A minibinder for a transport-associated OB domain

The surface covered by this binder was a stretch of beta strands and neighbouring loops, where small hydrophobic side chains lay among polar and charged ones. It belonged to the transport-associated OB type 2 domain-containing protein from a Leucobacter species.

The target sequence was: MATFAGDGNLFPVTHARPGSGGTVVATPIGNFESTMQVDSPSTVLVRPEDVQIVERHAGIESRVRSTFYYGATLEVELELGEVVVHATTAGTRAEQIAAGDLVGIRVAPDNVILLSGEGS

The 73-residue minibinder began as: SSAEEIRDELYDLYFDASAEYEENGDEEEMDEFYERFEEAMEEIEDPEERRLIREVYEIAKSYFERLIRRREQ

Predicted complex (target, then binder):
């Protein structure tokens, strides 16, 4: 069963304002730029496949907590302070990404989804 | 409340400092952020209000340090 809303990373928005290409938001792990224009966003949603794992200094620094190899895909748990972020990347990267590694996280602005209102 | 207004002010300084640094490597607005934070912590006595202000500080400090490291690479 595909759980469209149940597989996303959710970060609370602590502050937001308009940016040059949409909305700039602050979260406990840093700020994100989104191409969406949302007046009062409460939550950032980022799908695991939209979390880019990059060199540690090219994004928000994190530590690989665990990896789970499923053949075509590799699922990665990343620690950023007390926050755990879930990423899904190509299974061929299994030899390049290991628990304990320091990596960077990047999310393209088109993939930063802003939600408003009362989440459940 | 005045604590929420200060928090919002600090977030605006944080956004401005981040954008300025990313554009030209100028740390002066980071210094302005830290100065305003110190002033706020001297003005605010309530523990929960201080926690809100400190939260902004921790987010900004972590991000500024990563920006500086990124540019040095």
């Amino acid at each position: 069963m595909a759980t469209f809303a149940g597989d996303g990373n959710l970060f609370p928005v602590t502050h937001a304002r308009p940016g040059s290409g949409g909305t700039v938001v602050a979260t406990p792990i840093g700020n994100f730029e989104s191409t969406m224009q949302v007046d009062s966003p409460s939550t950032v949603l980022v799908r695991p496949e939209d979390v880019q794992i990059v060199e540690r200094h090219a994004g928000i620094e994190s530590r690989v907590r665990s990896t789970f190899y499923y053949g075509a895909t590799l699922e990665v748990e990343l620690e950023l302070g007390e926050v755990v972020v879930h990423a899904t990347t190509a299974g061929t990267r299994a030899e390049q990404i290991a628990a304990g590694d320091l990596v960077g996280i990047r999310v393209a602005p088109d993939n930063v989804i802003l939600l408003s209102g009362e989440g459940s | 409340s005045s604590a929420e207004e200060i928090r919002d002010e600090l977030y605006d300084l944080y956004f401005d400092a981040s954008a300025e640094y990313e554009e030209n490597g100028d740390e002066e607005e980071m210094d302005e952020f830290y100065e305003r934070f110190e002033e706020a912590m001297e003005e605010i006595e309530d523990p929960e209000e201080r926690r809100l202000i400190r939260e902004v500080y921790e987010i900004a400090k972590s991000y500024f340090e990563r920006l500086i490291r990124r540019r040095e690479q």

All structures and binding outcomes here were computational estimates, and none was measured.

Two binder helices met the target. On helix 1, Y11, Y14 and F15 lay across the strands, while D12 and D16 reached target H15 and R17. Helix 3 ran from target P28 and N31 to target H57, I60 and E61. Each design was compared with the parent sequence, meaning the best one up to that point.

Think of the first design, D8->N + R70->N, as a predicted upgrade to binding. On helix 1, N8 rested against target H15 just as the aspartate had. On helix 3, the arginine's packing against target H57 gave way to a hydrogen bond from N70 to the backbone of target G59. Binder R7 also gained a hydrogen bond to the backbone of target T14. These bonds may have helped, though neither substitution could be credited alone. Both entered the parent sequence.

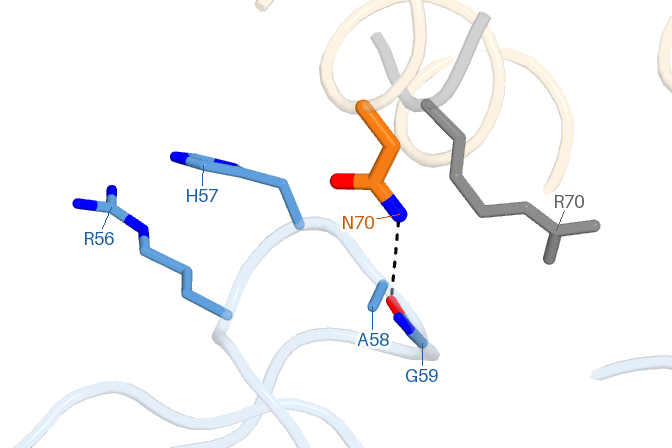
R70->N is shown near target H57 and G59, with the old side chain gray, the new one orange and target residues blue. Here and below, any dashes link polar atoms that lie close in one sampled model; a bond that most other predictions lack is treated as absent in the text.

In the Y14->T + E55->G variant, the predicted interaction was greatly weakened. Binder Y14 had packed against target N31 and hydrogen-bonded to it, whereas E55 had no stable contact. The variant could not be placed reliably on the target. Threonine may have been too short to replace the ring, and glycine may have loosened helix 3. Neither was kept.

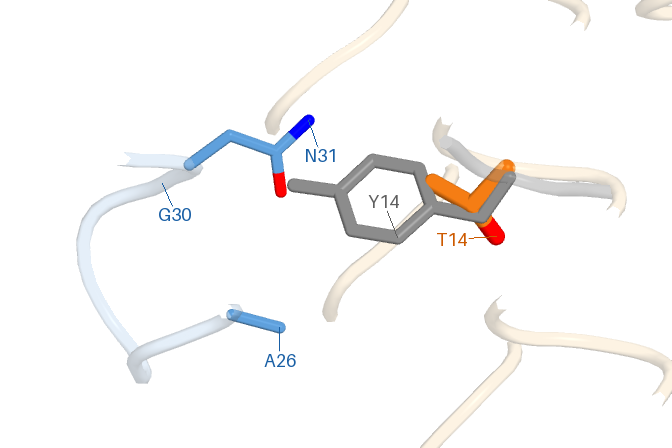
Y14->T is overlaid on the parent's pose beside target A26, G30 and N31.

The mutant F15->D + Y63->L was classified by prediction as strongly affinity-reducing, with no dependable bound arrangement. Binder F15 had covered target V24, V25 and A26, along with the surrounding H15, R17 and N31. Binder Y63 had rested on target G30 and N31. Putting a charge on that hydrophobic patch was probably costly, although losing the second ring may also have mattered.

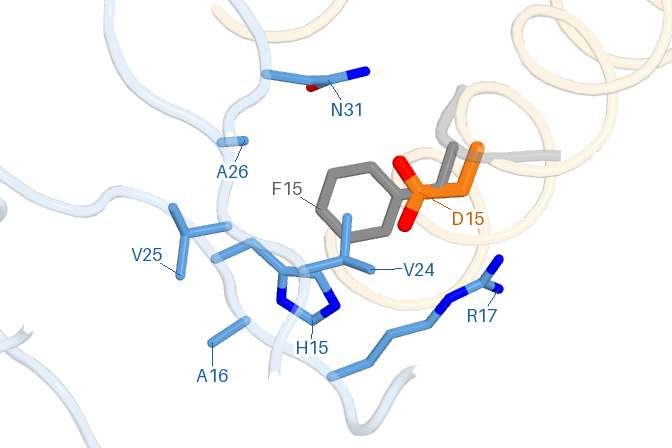
F15->D is overlaid on the parent's pose among target H15, R17, V24, A26 and N31.

What was modeled next was D12->E + S18->L, and it appeared to impair binding severely. On helix 1, D12 had made a hydrogen bond to target H15 and a salt bridge to target R17, while S18 had hydrogen-bonded to target N31. No trustworthy complex emerged. Leucine's bulkier side chain could not supply the serine's bond, a plausible cause that this pair did not isolate.

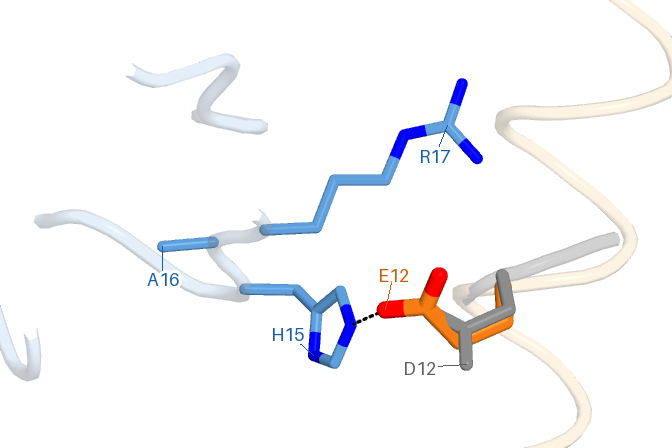
D12->E is shown with target H15, A16 and R17.

Think of D12->T, made alone, as a large downgrade to predicted binding. With the aspartate's links to target H15 and R17 removed, the binder had no well-defined placement. Threonine is uncharged, and its branched side chain suits helices poorly, so the result suggested a need for an acid facing that arginine. The parent sequence stayed unchanged.

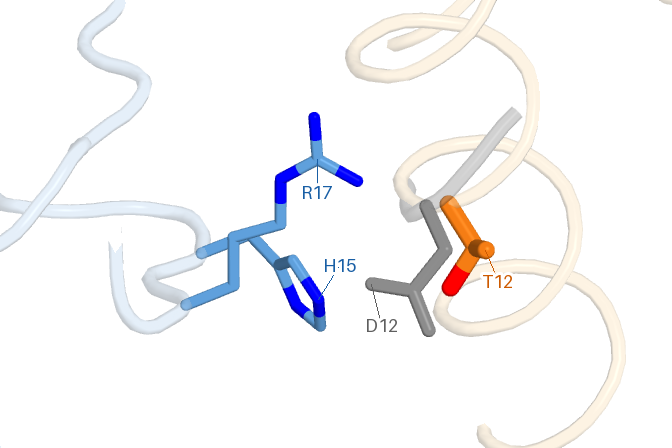
D12->T is shown with target H15 and R17.

In the N70->S variant, the computed interaction was strengthened. The asparagine had bonded to the backbone of target G59. Serine instead bonded to the backbone of target R56 and made a backbone hydrogen bond with target H57. In this setting, the smaller polar residue may have let the end of helix 3 settle against the loop. S70 was carried forward.

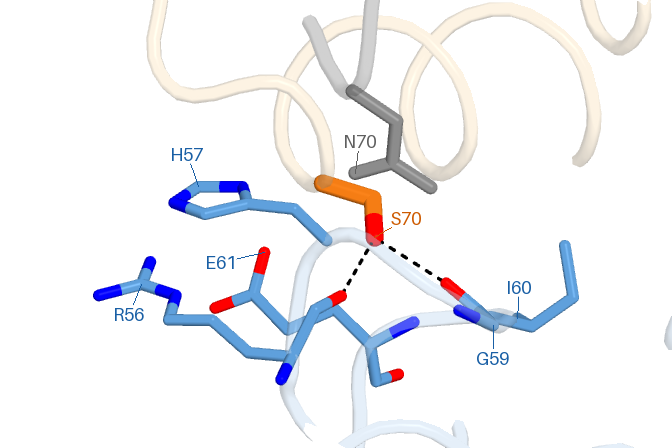
N70->S is shown beside target R56, H57 and G59.

The mutant S70->D + E72->L fell into the strongly affinity-reducing class in the predictions. D70 only grazed target H57, without the serine's hydrogen bonds, and L72 lost the glutamate's marginal contact with target R56 and H57. Farther away, binder S18 lost its bond to target N31, and binder Y63 left target I60. A carboxylate may have been a poor partner for the loop's backbone carbonyls, though the leucine's share was unknown.

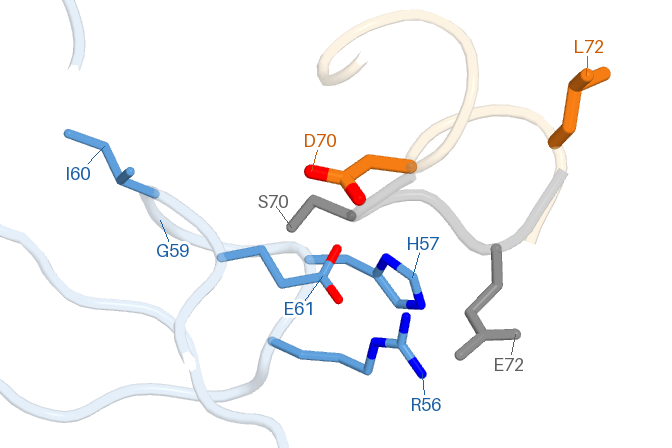
S70->D + E72->L is shown near target R56, H57, G59 and E61.

When D12->E + E58->D was modeled, it appeared to enhance binding. In this parent sequence, D12 had only its salt bridge to target R17. E12 kept that bridge and added a hydrogen bond to target H15 and a backbone hydrogen bond with target R17. Binder position 58 made no lasting contact in either form, so glutamate's longer reach was the likelier explanation, though unproven. This also cast suspicion on S18->L in the earlier pairing. Both E12 and D58 were kept.

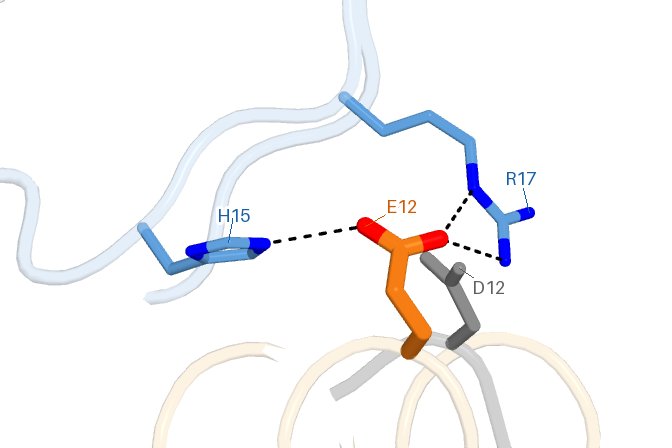
D12->E is shown beside target H15 and R17.

Think of Y11->E as a major predicted downgrade. This helix 1 tyrosine had hydrogen-bonded to target T14 and lain against target T14, H15 and A26. With glutamate there, no convincing binding mode remained. A flexible, charged side chain presumably could not replace the ring's broad face on the strands.

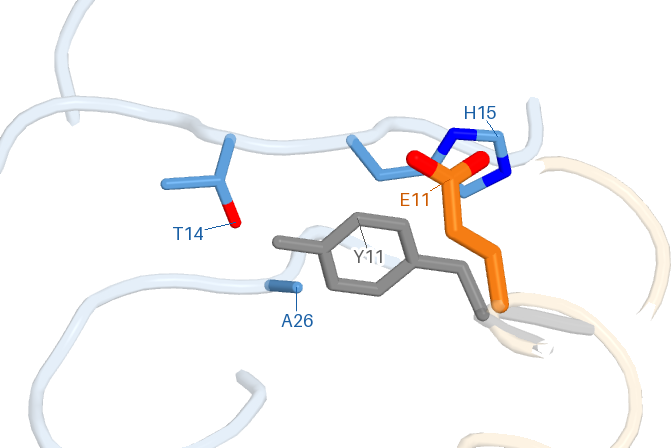
Y11->E is overlaid on the parent's pose by target T14, H15 and A26.

In the E12->D + R66->M variant, the modeled interaction was weakened. The shorter D12 retained only the salt bridge to target R17. On helix 3, methionine gave up the arginine's hydrogen bond to the backbone of target I29, but still touched target I60 and added target E61. Binder Y14 lost its bond to the backbone of target N31, while binder I59 and Y63 lost their packing against target P28 and N31, respectively. Either substitution could have been responsible, and the pair was dropped.

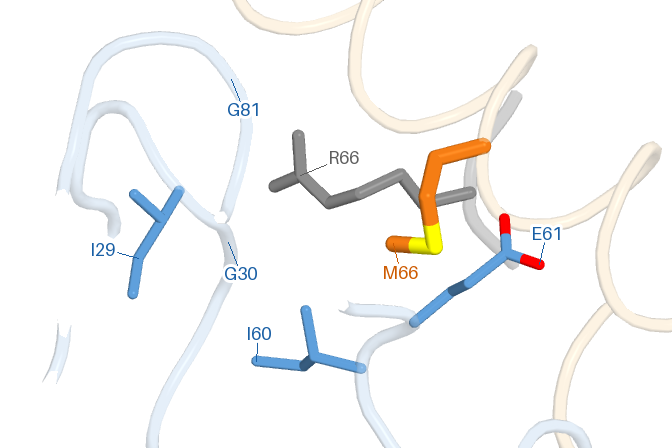
R66->M is shown with target I29, I60 and E61.

For the mutant R66->M + S70->N, the predicted classification was affinity-enhancing. M66 again exchanged the bond to target I29 for packing across target I60 and E61. N70 lay against target H57 and kept a bond to the backbone of target G59, dropping those that serine had made in this parent to target H57 and E61. Binder Y14, S18 and Y63 each lost a contact too, so the contacts did not readily explain the gain. Since serine had earlier beaten asparagine, the preference at position 70 may have depended on the surrounding sequence. Both substitutions joined the parent sequence.

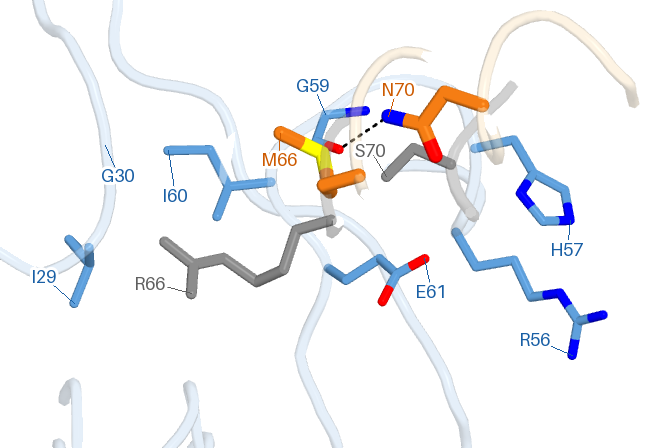
R66->M + S70->N is shown with target I29, H57, G59, I60 and E61.

What was modeled in this case was E12->D + R69->K, and it appeared to impair binding. D12 still reached target H15 and R17 but lost the backbone hydrogen bond with the latter. K69 preserved the arginine's salt bridge to target E61, yet brought its positive charge close to target R56. Binder I59 and M66 also slipped off target P28 and E61, respectively. Repulsion may have contributed, and shortening residue 12 had again accompanied a setback.

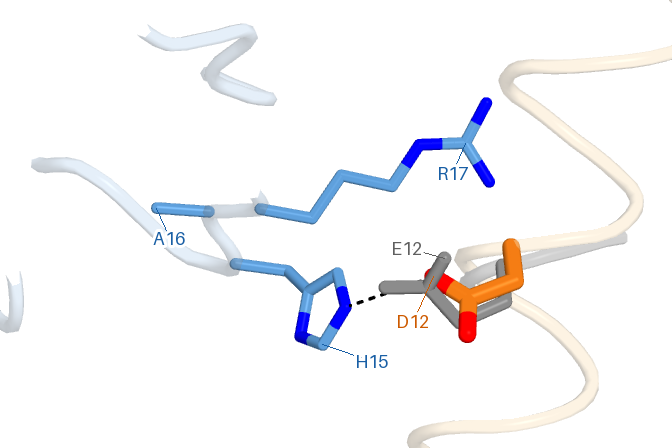
E12->D is shown with target H15, A16 and R17.

Think of F15->Y as a steep downgrade to computed binding. The tyrosine kept most of the phenylalanine's packing and formed hydrogen bonds to target H15, including its backbone, but no longer touched target V25. Binder N8 switched from packing against target H15 to bonding with it, E12 lost its bond to that histidine, and D16 lost its salt bridge to target R17. Accommodating one hydroxyl seemed to disturb the surrounding polar network by more than the new bonds repaid.

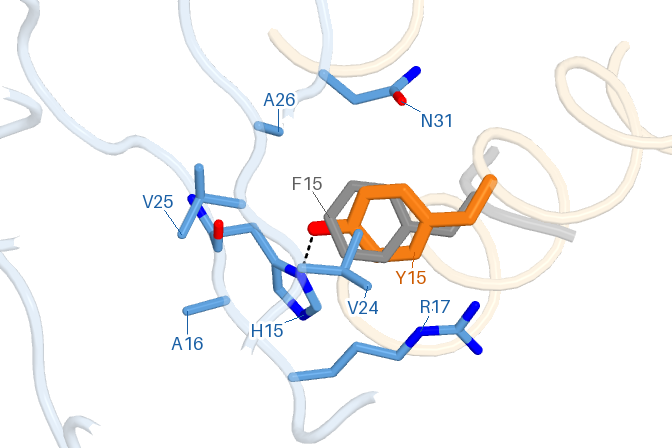
F15->Y is shown among target H15, R17, V24, V25 and A26.

In the Y11->F + E12->L variant, the predicted interaction was much weaker, and the binder's position became uncertain. Phenylalanine lacked the hydroxyl for bonding to target T14, and leucine lacked the carboxylate that had engaged target H15 and R17. Losing the acid fitted the earlier threonine result, so the importance of the Y11 hydroxyl remained open.

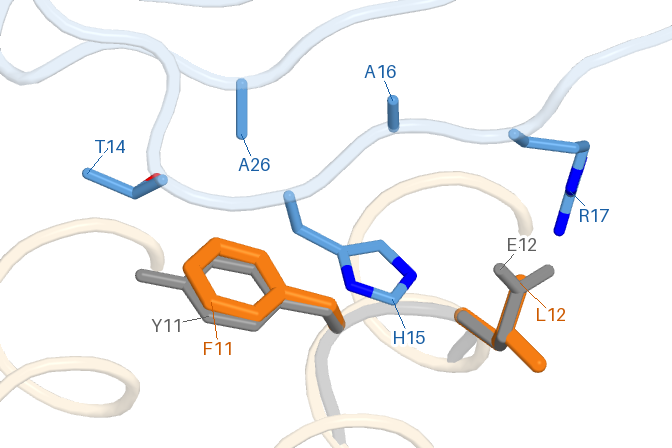
Y11->F + E12->L is overlaid on the parent's pose near target T14, H15 and R17.

The mutant E12->I + M66->L was computed to be sharply affinity-reducing, and it yielded no reliable complex. Isoleucine removed the charge facing target R17, while branched leucine replaced the flexible methionine lying over target I60 and E61. The missing acid could have been enough, so this design said little about leucine at position 66.

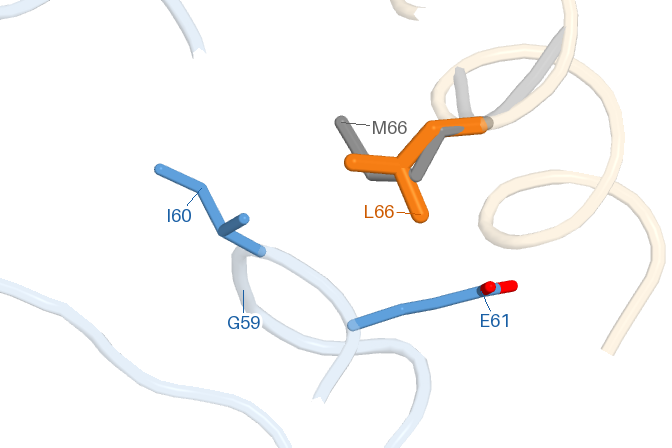
M66->L is overlaid on the parent's pose beside target G59, I60 and E61.

Modeling R7->A + Y63->K suggested badly impaired binding, with no clear docking position. Binder R7 had bonded to the backbone of target T14, and Y63 had covered target G30 and N31. Alanine's side chain cannot hydrogen-bond, and lysine offers no flat ring, so both helices may have lost a foothold at once.

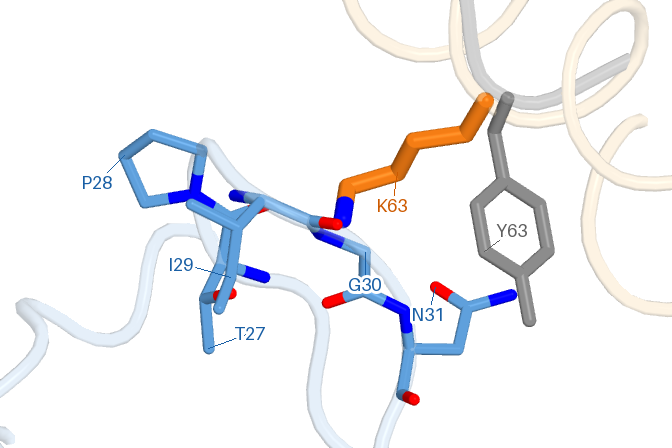
Y63->K is overlaid on the parent's pose near target P28, G30 and N31.

Think of I59->L as a roughly neutral substitution for predicted binding. Both side chains reached from helix 3 to target P28, suggesting that this proline accepted either hydrophobic shape. With no clear gain, the parent sequence kept isoleucine.

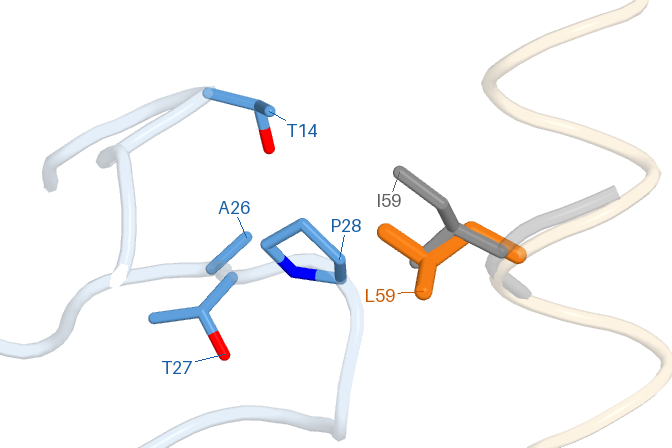
I59->L is shown with target A26, T27 and P28.

The best design overall was therefore the one produced by R66->M + S70->N. Relative to the start it carried D8->N + D12->E + E58->D + R66->M + R70->N, and it had far better predicted binding and a confidently modeled interface.

Its sequence was: SSAEEIRNELYELYFDASAEYEENGDEEEMDEFYERFEEAMEEIEDPEERRLIREVYDIAKSYFEMLIRNREQ

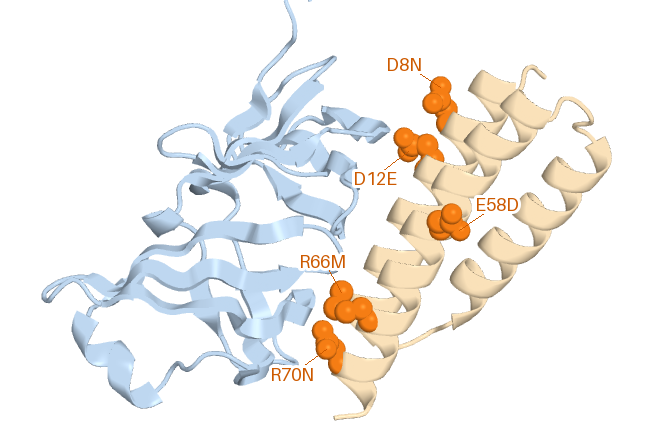
The final complex is shown with the target pale blue, the binder pale orange and side chains that differ from the start as orange spheres.

So what did this target want from a binder? On helix 1, the predictions favored aromatic rings bordered by acids: phenylalanine at 15 over target V24, V25 and A26, tyrosine at 11 beside target T14, and an acid at 12, probably best as glutamate, joining D16 at target R17. Single substitutions supported the importance of positions 11, 12 and 15. The case for keeping binder R7, Y14, S18 and Y63 rested on paired changes.

On helix 3, the predictions favored isoleucine or leucine at 59 against target P28, and a small, neutral hydrogen-bonding residue at 70 beside the target loop containing H57 and G59. The best combination placed N70 with M66 and kept R69 paired with target E61. The changes to avoid, by these predictions, were replacing interface rings with charged or small side chains, removing the acid at 12, adding a hydroxyl to F15 and, less certainly, putting a bulky residue at 18 or an acid at 70.